# A minibinder for bacterial MsrA

The target was bacterial peptide methionine sulfoxide reductase MsrA.

Target sequence: MSRTDSTTLGGGCFWCLEAVFEMVPGVTGVKSGYTGGSVVNPSYNQVCGGSTGHAEVVQIDFDAGVVKFRELLEIFFVVHDPTTLNRQGNDVGTQYRSAIFHHTDGQRETALDLIRGLDKDGPWVDPIVTEVAPLEALLSGGRVS

Starting binder: GPSEEEEREERRRRLEAKRSKLRRALRRREELLERPEELSEAEIQVVKIIIPALERMLRSVERELRAL

Predicted structure:
Amino acid sequence: MSRTDSTTLGGGCFWCLEAVFEMVPGVTGVKSGYTGGSVVNPSYNQVCGGSTGHAEVVQIDFDAGVVKFRELLEIFFVVHDPTTLNRQGNDVGTQYRSAIFHHTDGQRETALDLIRGLDKDGPWVDPIVTEVAPLEALLSGGRVS
Amino acid sequence: GPSEEEEREERRRRLEAKRSKLRRALRRREELLERPEELSEAEIQVVKIIIPALERMLRSVERELRAL
């Protein structure tokens, strides 16, 4: 039986993340959005301005029987810089922060464990600053609904 | 001045450490593909996505080292 699951990841420009995850076997859907901020029902302009505290994210639907959440995180960490607080390269602002918005306690535990391992033996010399937080609500990206 | 020299040397050390870590991470992933029968199809594709990402990071570090 298929084990459908979802996770929500921020790592800079969500178009770049979307393109990567769409090619992963077992990923059944990828959609761009915003989450993790304090402003409820913000306008599109408020979110783009970076004043809402929301991060640019992709939400990934996947068949957990085909690809594991941990494998999605392994991809995530190598396709962006997880060591720069509230920025991604030349994109400066909290909306571009590295973040994992977990959908389950199991995802939280996996994310924290992977980060611990990557801080110890990963390819970065600086500490990983990725936020690990529960998903509250996803605001649609690219199109106002 | 001397402060600039110290900053350049510290940056060189950090880049060299990152290069070493990237080479190790890349080698480990490439070694998985030497025995593909031990991997599922999805695992193979995940590794094949990760390898080019690590290679890009490595090339960026090597470029920065040359610019010092």

All structures and binding outcomes here were predicted by computer, and none was measured.

## Helix 2 and the target's Glu71

The first variant changed the binder's arginine 29 to aspartate, alanine 42 to arginine and glutamate 43 to histidine. Arg29 had grazed the target's Glu74, Ala42 had rested on its Val66, and Glu43 had sat near its similarly charged Glu71. The variant was predicted to bind far worse than the starting binder, which remained the working design. No reliable bound arrangement emerged. Arginine may have been too large for position 42, but simultaneous edits cannot be judged separately.

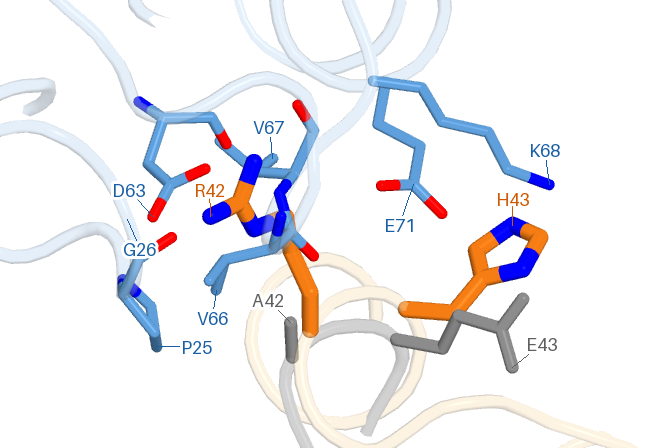
Binder edits alanine 42 to arginine and glutamate 43 to histidine, overlaid on the earlier pose near target Val66 and Glu71, with old side chains gray, new ones orange and target residues blue. Throughout, dashed lines are the polar contacts of just the one model drawn; the discussion ignores those that don't recur across predictions.

Next, arginine 29 went to glutamine, glutamate 43 to serine and leucine 54 to isoleucine. The first two had lain near the target's Glu74 and Glu71, and Leu54 against its Val78. These edits were expected to reduce affinity greatly. The model could not place the binder with confidence, so removing a likely charge repulsion at position 43 was not enough in this combination.

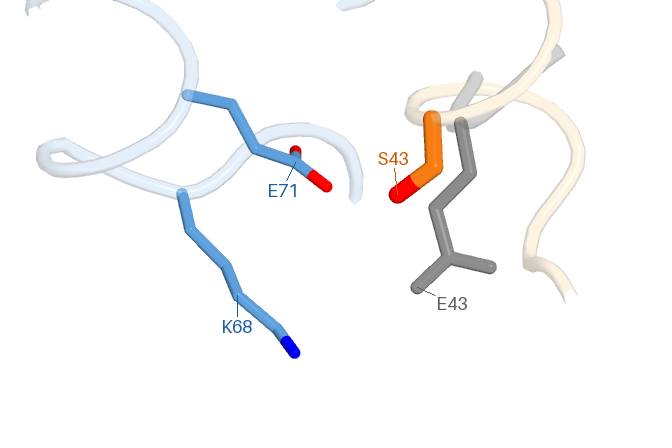
Binder glutamate 43 to serine, overlaid on the earlier pose beside target Lys68 and Glu71.

Another variant changed alanine 42 to leucine, alanine 53 to methionine and arginine 56 to methionine. The alanines had touched the target's Val66 and Val78, respectively, while Arg56 had no consistent partner. Predicted binding was much worse, and the binder's position became uncertain. Small side chains let a helix approach a surface closely, and enlarging both alanines may have prevented that.

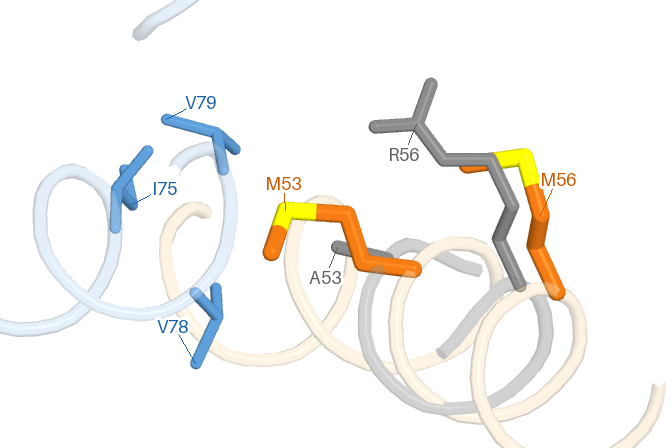
Binder alanine 53 to methionine and arginine 56 to methionine, overlaid on the earlier pose near target Ile75, Val78 and Val79.

## The target's loops at Pro123 and Pro25

Lysine 21 to glutamate was combined with arginine 29 to glutamine and glutamate 43 to alanine. The binder's Lys21 had lain along the target's Pro123, Trp124 and Val125, and the other two near its Glu74 and Glu71. A large drop in affinity was predicted, with no dependable pose. Glutamate is shorter than lysine and opposite in charge, so it may have suited a loop flanked by the target's Asp121 and Asp126 poorly.

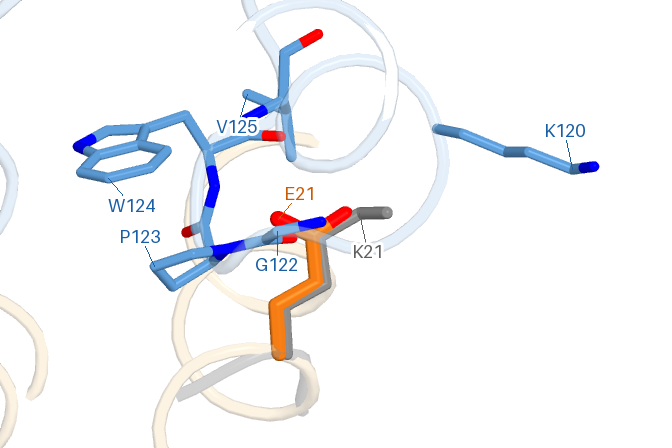
Binder lysine 21 to glutamate, overlaid on the earlier pose beside target Pro123, Trp124 and Val125.

A single edit changed glutamine 45 to valine, where the glutamine had leaned against the target's Pro25. This variant was predicted to bind better and became the working design. Val45 kept the same partner. A compact, nonpolar side chain probably suited the hydrocarbon ring of proline better than a flexible one ending in a polar amide.

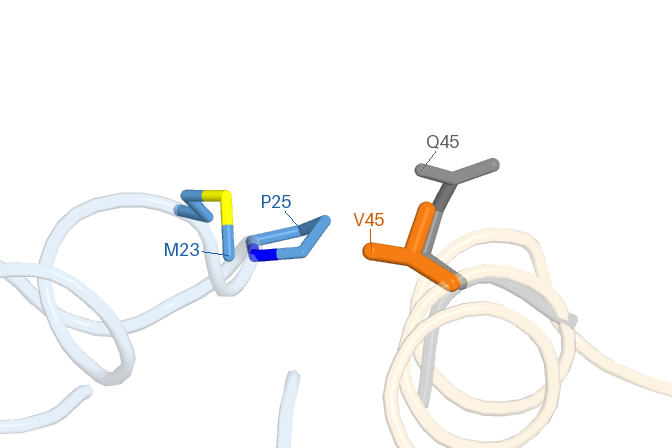
Binder glutamine 45 to valine beside target Met23 and Pro25.

## The target's Ile75 and the Pro123 loop

With Val45 in place, leucine 22 was changed to phenylalanine, arginine 29 to valine and isoleucine 50 to methionine. Leu22 had touched the target's Pro123, Arg29 had brushed Glu74, and Ile50 had nestled among Glu74, Ile75 and Val78. The variant was predicted to bind far worse and gave no trustworthy pose. All the new side chains were hydrophobic, which suggested that shape might matter as well as nonpolar character.

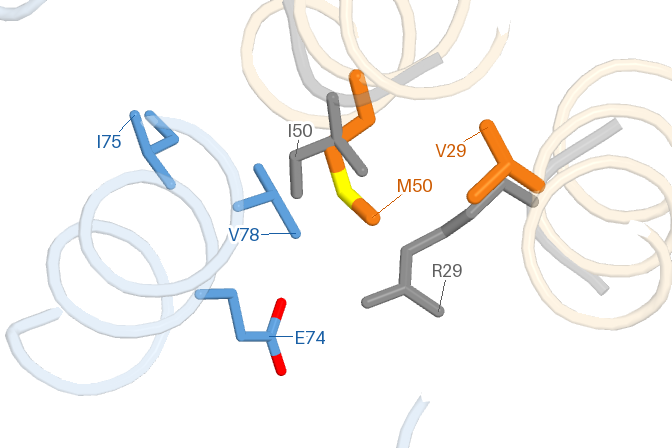
Binder isoleucine 50 to methionine and arginine 29 to valine, overlaid on the earlier pose near target Glu74, Ile75 and Val78.

The following variant changed lysine 18 to leucine, lysine 21 to arginine and isoleucine 49 to valine. Lys18 had skimmed the target's loop from Pro123 to Val125, Lys21 had lain against it from Gly122 onward, and Ile49 had met the target's Met23 and Ile75. Expected affinity fell sharply, and the complex was not confidently modelled. Arginine keeps lysine's charge but has a broader tip, and valine is a carbon short of isoleucine, so either could have disturbed a close fit.

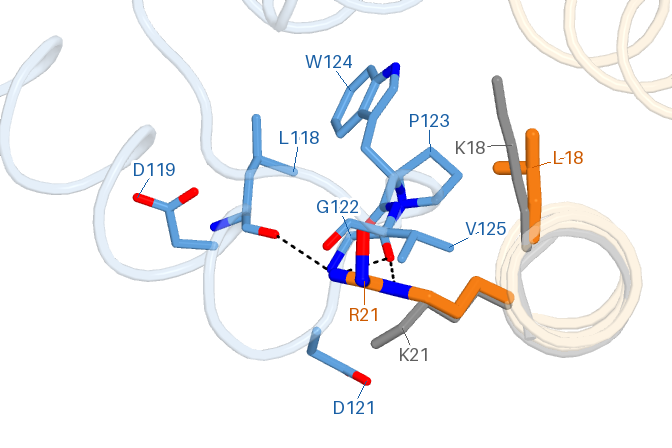
Binder lysine 21 to arginine and lysine 18 to leucine near target Gly122, Pro123, Trp124 and Val125.

Arginine 14 to leucine came with arginine 28 to tryptophan and valine 46 to isoleucine. Arg14 had touched the target's Val125 and formed a salt bridge, a pairing of opposite charges, with its Asp126. Arg28 had just reached the target's Asp121, and Val46 had sat against Glu71 and Ile75. The set was predicted to bind much worse. Leu14 retained Val125 without the salt bridge, Trp28 found no lasting partner, and Ile46 kept the valine's neighbors. The binder's Lys21 also lost the target's Gly122, and Ala42 lost Val66, suggesting a shift in how the binder sat.

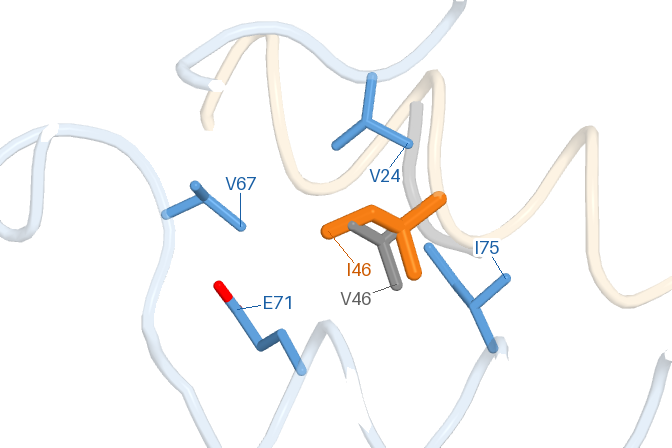
Binder valine 46 to isoleucine among target Val24, Val67, Glu71 and Ile75.

Then lysine 21 went to alanine, arginine 28 to isoleucine and isoleucine 49 to arginine. These had contacted, respectively, the target's Pro123 loop, the edge of its Asp121, and its Met23 and Ile75. The edits were expected to reduce affinity severely, and no convincing pose was found. Likely costs included shortening the side chain along the loop and placing a charge against hydrophobic residues.

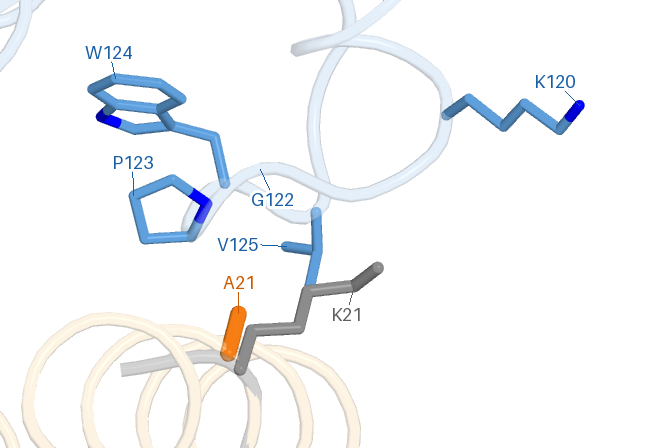
Binder lysine 21 to alanine, overlaid on the earlier pose near target Gly122, Pro123 and Trp124.

## Contacts around the target's Trp124 and Glu71

One variant combined arginine 14 to glutamine, valine 45 to alanine and methionine 57 to arginine. Arg14 had engaged the target's Val125 and Asp126, Val45 its Pro25, and Met57 its Trp124. The prediction was for far worse binding. Arg57 still touched Trp124 and added hydrogen bonds to the backbone of the target's Val78 and His80. However, Gln14 only grazed Val125 and lacked the salt bridge, while Ala45 offered Pro25 less surface. The new bonds apparently did not repay those losses.

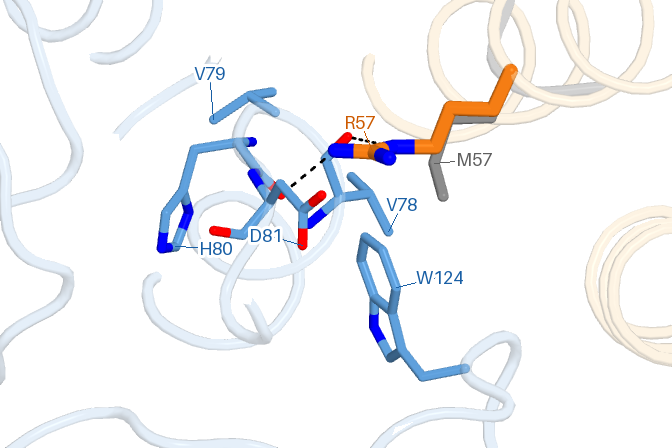
Binder methionine 57 to arginine near target Val78, His80 and Trp124.

Valine 46 to leucine was tested alone, at the position facing the target's Glu71 and Ile75. It was predicted to bind far worse, leaving the binder without a well-defined placement. Here the effect belonged to one edit. Leucine is longer and branches farther from the backbone, so the site probably had little spare room. That reading also fit the earlier variant carrying Ile46.

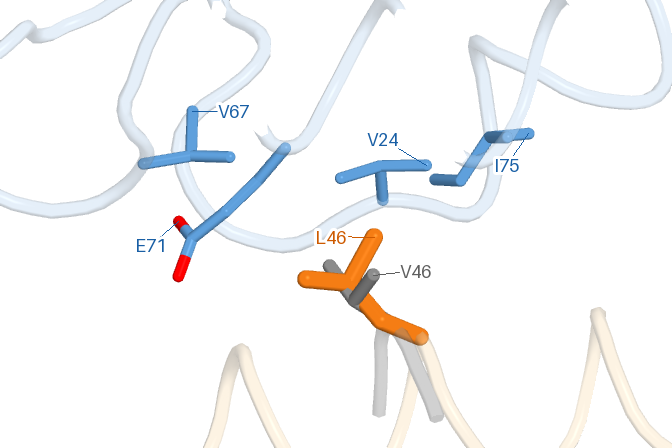
Binder valine 46 to leucine among target Val24, Val67, Glu71 and Ile75.

## Helix 1 and its neighbors

Glutamate 10 to valine, arginine 29 to histidine and glutamate 31 to alanine were made together. Only Arg29 had a contact, its faint one with the target's Glu74. Predicted binding was about the same, and the working design was kept. None of the new residues engaged the target steadily, which suggested that Arg29 was dispensable.

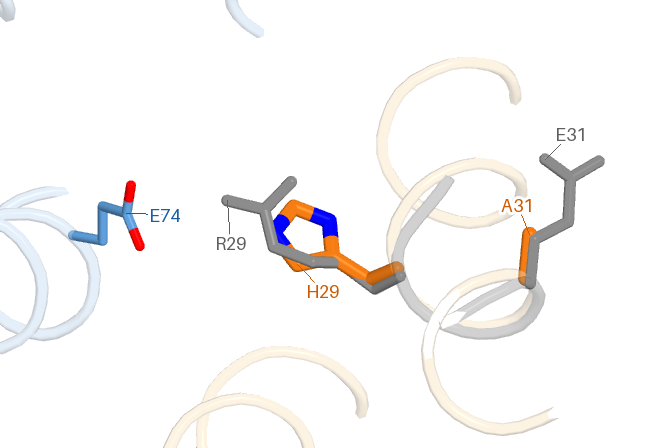
Binder arginine 29 to histidine and glutamate 31 to alanine, with target Glu74.

Arginine 29 to histidine then returned alongside leucine 22 to threonine and alanine 25 to methionine. Leu22 had rested on the target's Pro123, Arg29 had brushed Glu74, and Ala25 had no regular contact. The combination was expected to enhance affinity, and all three edits entered the working design. Met25 now lay against Pro123, Thr22 only skimmed it, and His29 had no stable partner. The binder's Lys21 gave up the target's Val125 but gained hydrogen bonds to the backbone of its Lys120 and Gly122. Methionine's reach and the smaller threonine may together have seated the loop better.

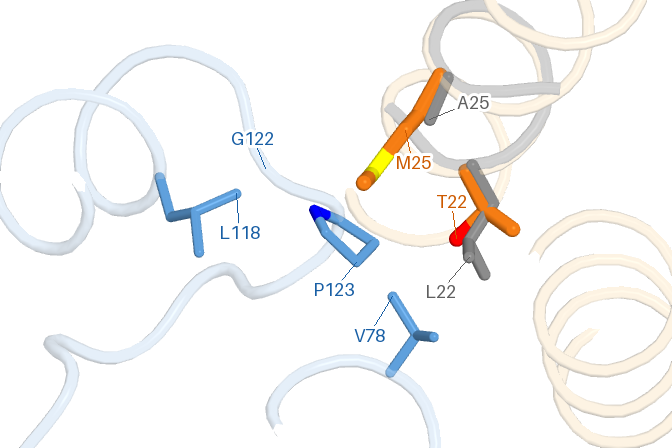
Binder alanine 25 to methionine and leucine 22 to threonine near target Val78, Leu118 and Pro123.

## The face toward the target's Val66 and Val78

On this background, alanine 42 was changed to leucine, alanine 53 to asparagine and leucine 54 to valine. Ala42 had touched the target's Val66, and the other two its Val78. Much worse binding was predicted. Leu42 extended to the target's Val67, while Asn53 and Val54 stayed on Val78. The binder's Lys21 traded its backbone bond with the target's Lys120 for one with Trp124, Ile49 lost Met23, and Ile50 lost Ile75. The larger replacements may have tilted helix 2 off its central contacts.

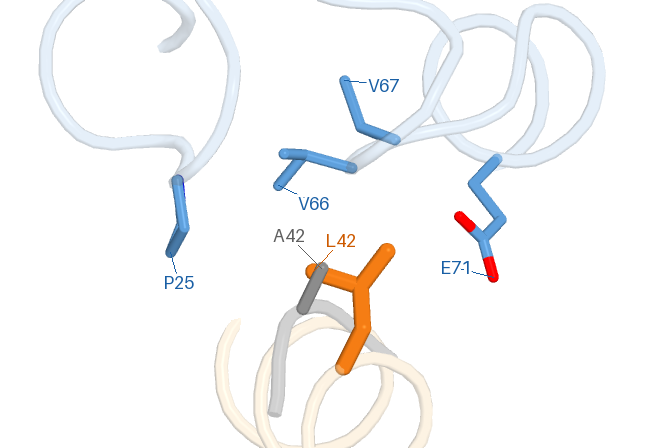
Binder alanine 42 to leucine near target Pro25, Val66, Val67 and Glu71.

Lysine 21 to serine accompanied alanine 42 to methionine and leucine 54 to phenylalanine. Lys21 had bonded to the backbone of the target's Lys120 and Gly122 and touched Pro123, while Ala42 and Leu54 had met Val66 and Val78. This variant was expected to reduce affinity greatly, and its pose was unreliable. Serine was probably too short to replace lysine, and the other edits added bulk at existing contacts.

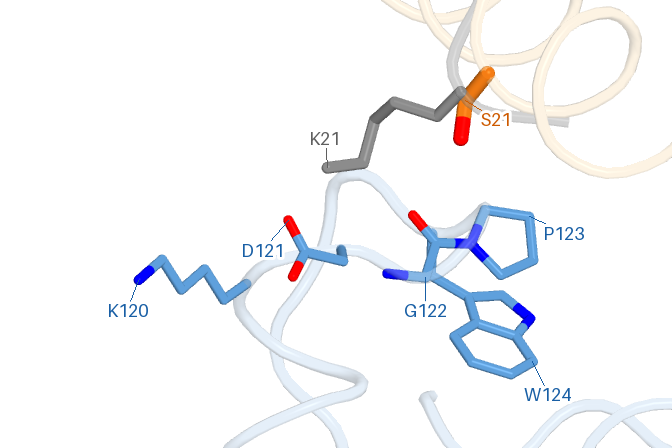
Binder lysine 21 to serine, overlaid on the earlier pose beside target Lys120, Gly122 and Pro123.

## Outer positions and the target's acidic residues

A further variant changed glutamate 30 to arginine, lysine 48 to glutamine and proline 52 to phenylalanine. None had touched the target consistently. It was predicted to bind better and became the working design. The new residues made no steady contacts either, so their contacts did not explain the gain. Proline lacks the backbone hydrogen that a helix uses for bonding, and replacing it may have steadied helix 2, though that edit was never isolated.

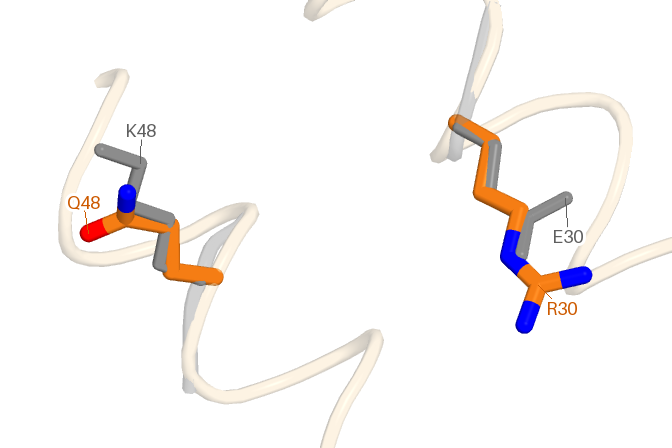
Binder glutamate 30 to arginine and lysine 48 to glutamine, with no target residue close enough to draw.

Lysine 18 to leucine, alanine 42 to threonine and glutamate 43 to lysine followed. Lys18 had grazed the target's Pro123 and Val125, Ala42 had touched Pro25 and Val66, and Glu43 still sat near Glu71. The variant was predicted to bind worse. Yet Leu18 settled on Pro123, Thr42 bonded to the Val66 backbone and reached Val67, and Lys43 formed a salt bridge with the target's Glu74. Thr42 no longer touched Pro25, and the binder's Lys21 lost the target's Gly122. Those losses may have mattered, but the contacts gave no clear explanation.

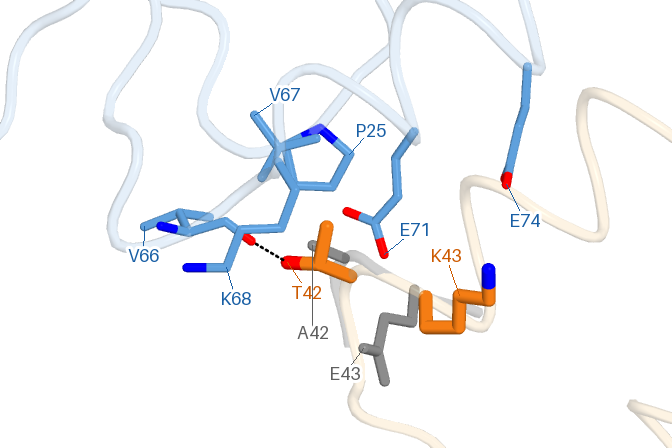
Binder alanine 42 to threonine and glutamate 43 to lysine near target Val66, Glu71 and Glu74.

Lysine 18 to arginine was joined by glutamate 43 to aspartate and isoleucine 50 to aspartate. Lys18 had skirted the target's Pro123 loop, Glu43 had neighbored its Glu71, and Ile50 had contacted its Glu74, Ile75 and Val78. Expected affinity dropped steeply, with no credible pose. Asp50 was the likeliest cause, since it would put a negative charge against hydrophobic residues and beside another acid.

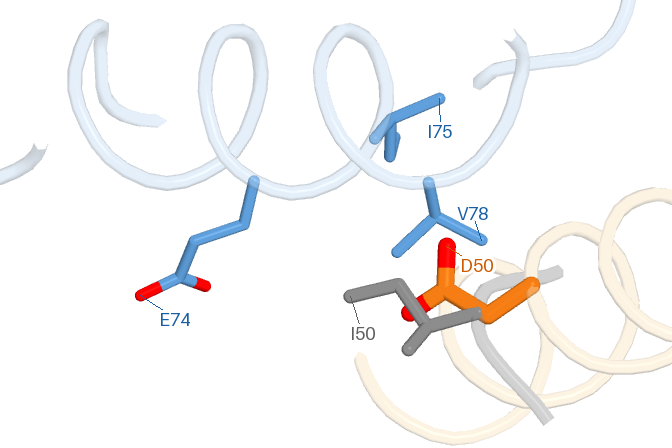
Binder isoleucine 50 to aspartate near target Glu74, Ile75 and Val78.

## What the target wants from a binder

The best design overall carried Thr22, Met25, His29, Arg30, Val45, Gln48 and Phe52. It was predicted to bind far better than the starting binder, with a confidently modelled interface.

Final binder: GPSEEEEREERRRRLEAKRSKTRRMLRRHRELLERPEELSEAEIVVVQIIIFALERMLRSVERELRAL

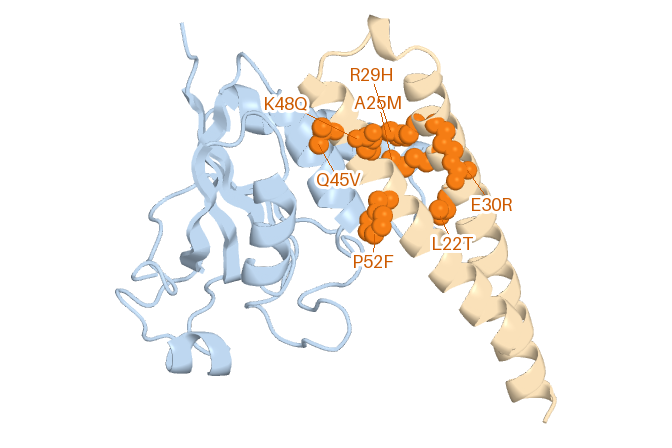
The whole final complex, with the target pale blue, the binder pale orange and side chains that differ from the start shown as orange spheres.

The predictions favored a closely fitted, nonpolar face on helix 2. The binder's Val45 suited the target's Pro25, Val46 fitted against Glu71 and Ile75, Ile49 met Met23 and Ile75, and Ile50 spanned Glu74, Ile75 and Val78. Small alanines at binder positions 42 and 53 flanked this core. The evidence was firmest for valine at 45 and 46, where single edits were tested.

At the target's loop from Asp121 to Asp126, the predictions favored long side chains. The binder's Met25 and Met57 touched Pro123, Lys21 lay along Gly122 and Pro123, Arg28 bonded to the Asp121 backbone, and Arg14 paired with Asp126.

The predictions argued against enlarging binder positions 42, 46 or 53, putting charges at 49 or 50, and replacing Arg14 or Lys21, although most of those edits came in groups. Neither adding hydrogen bonds nor removing the like charge at binder position 43 ensured better predicted binding. The favored designs preserved the hydrophobic fit of helix 2 and refined the residues around it.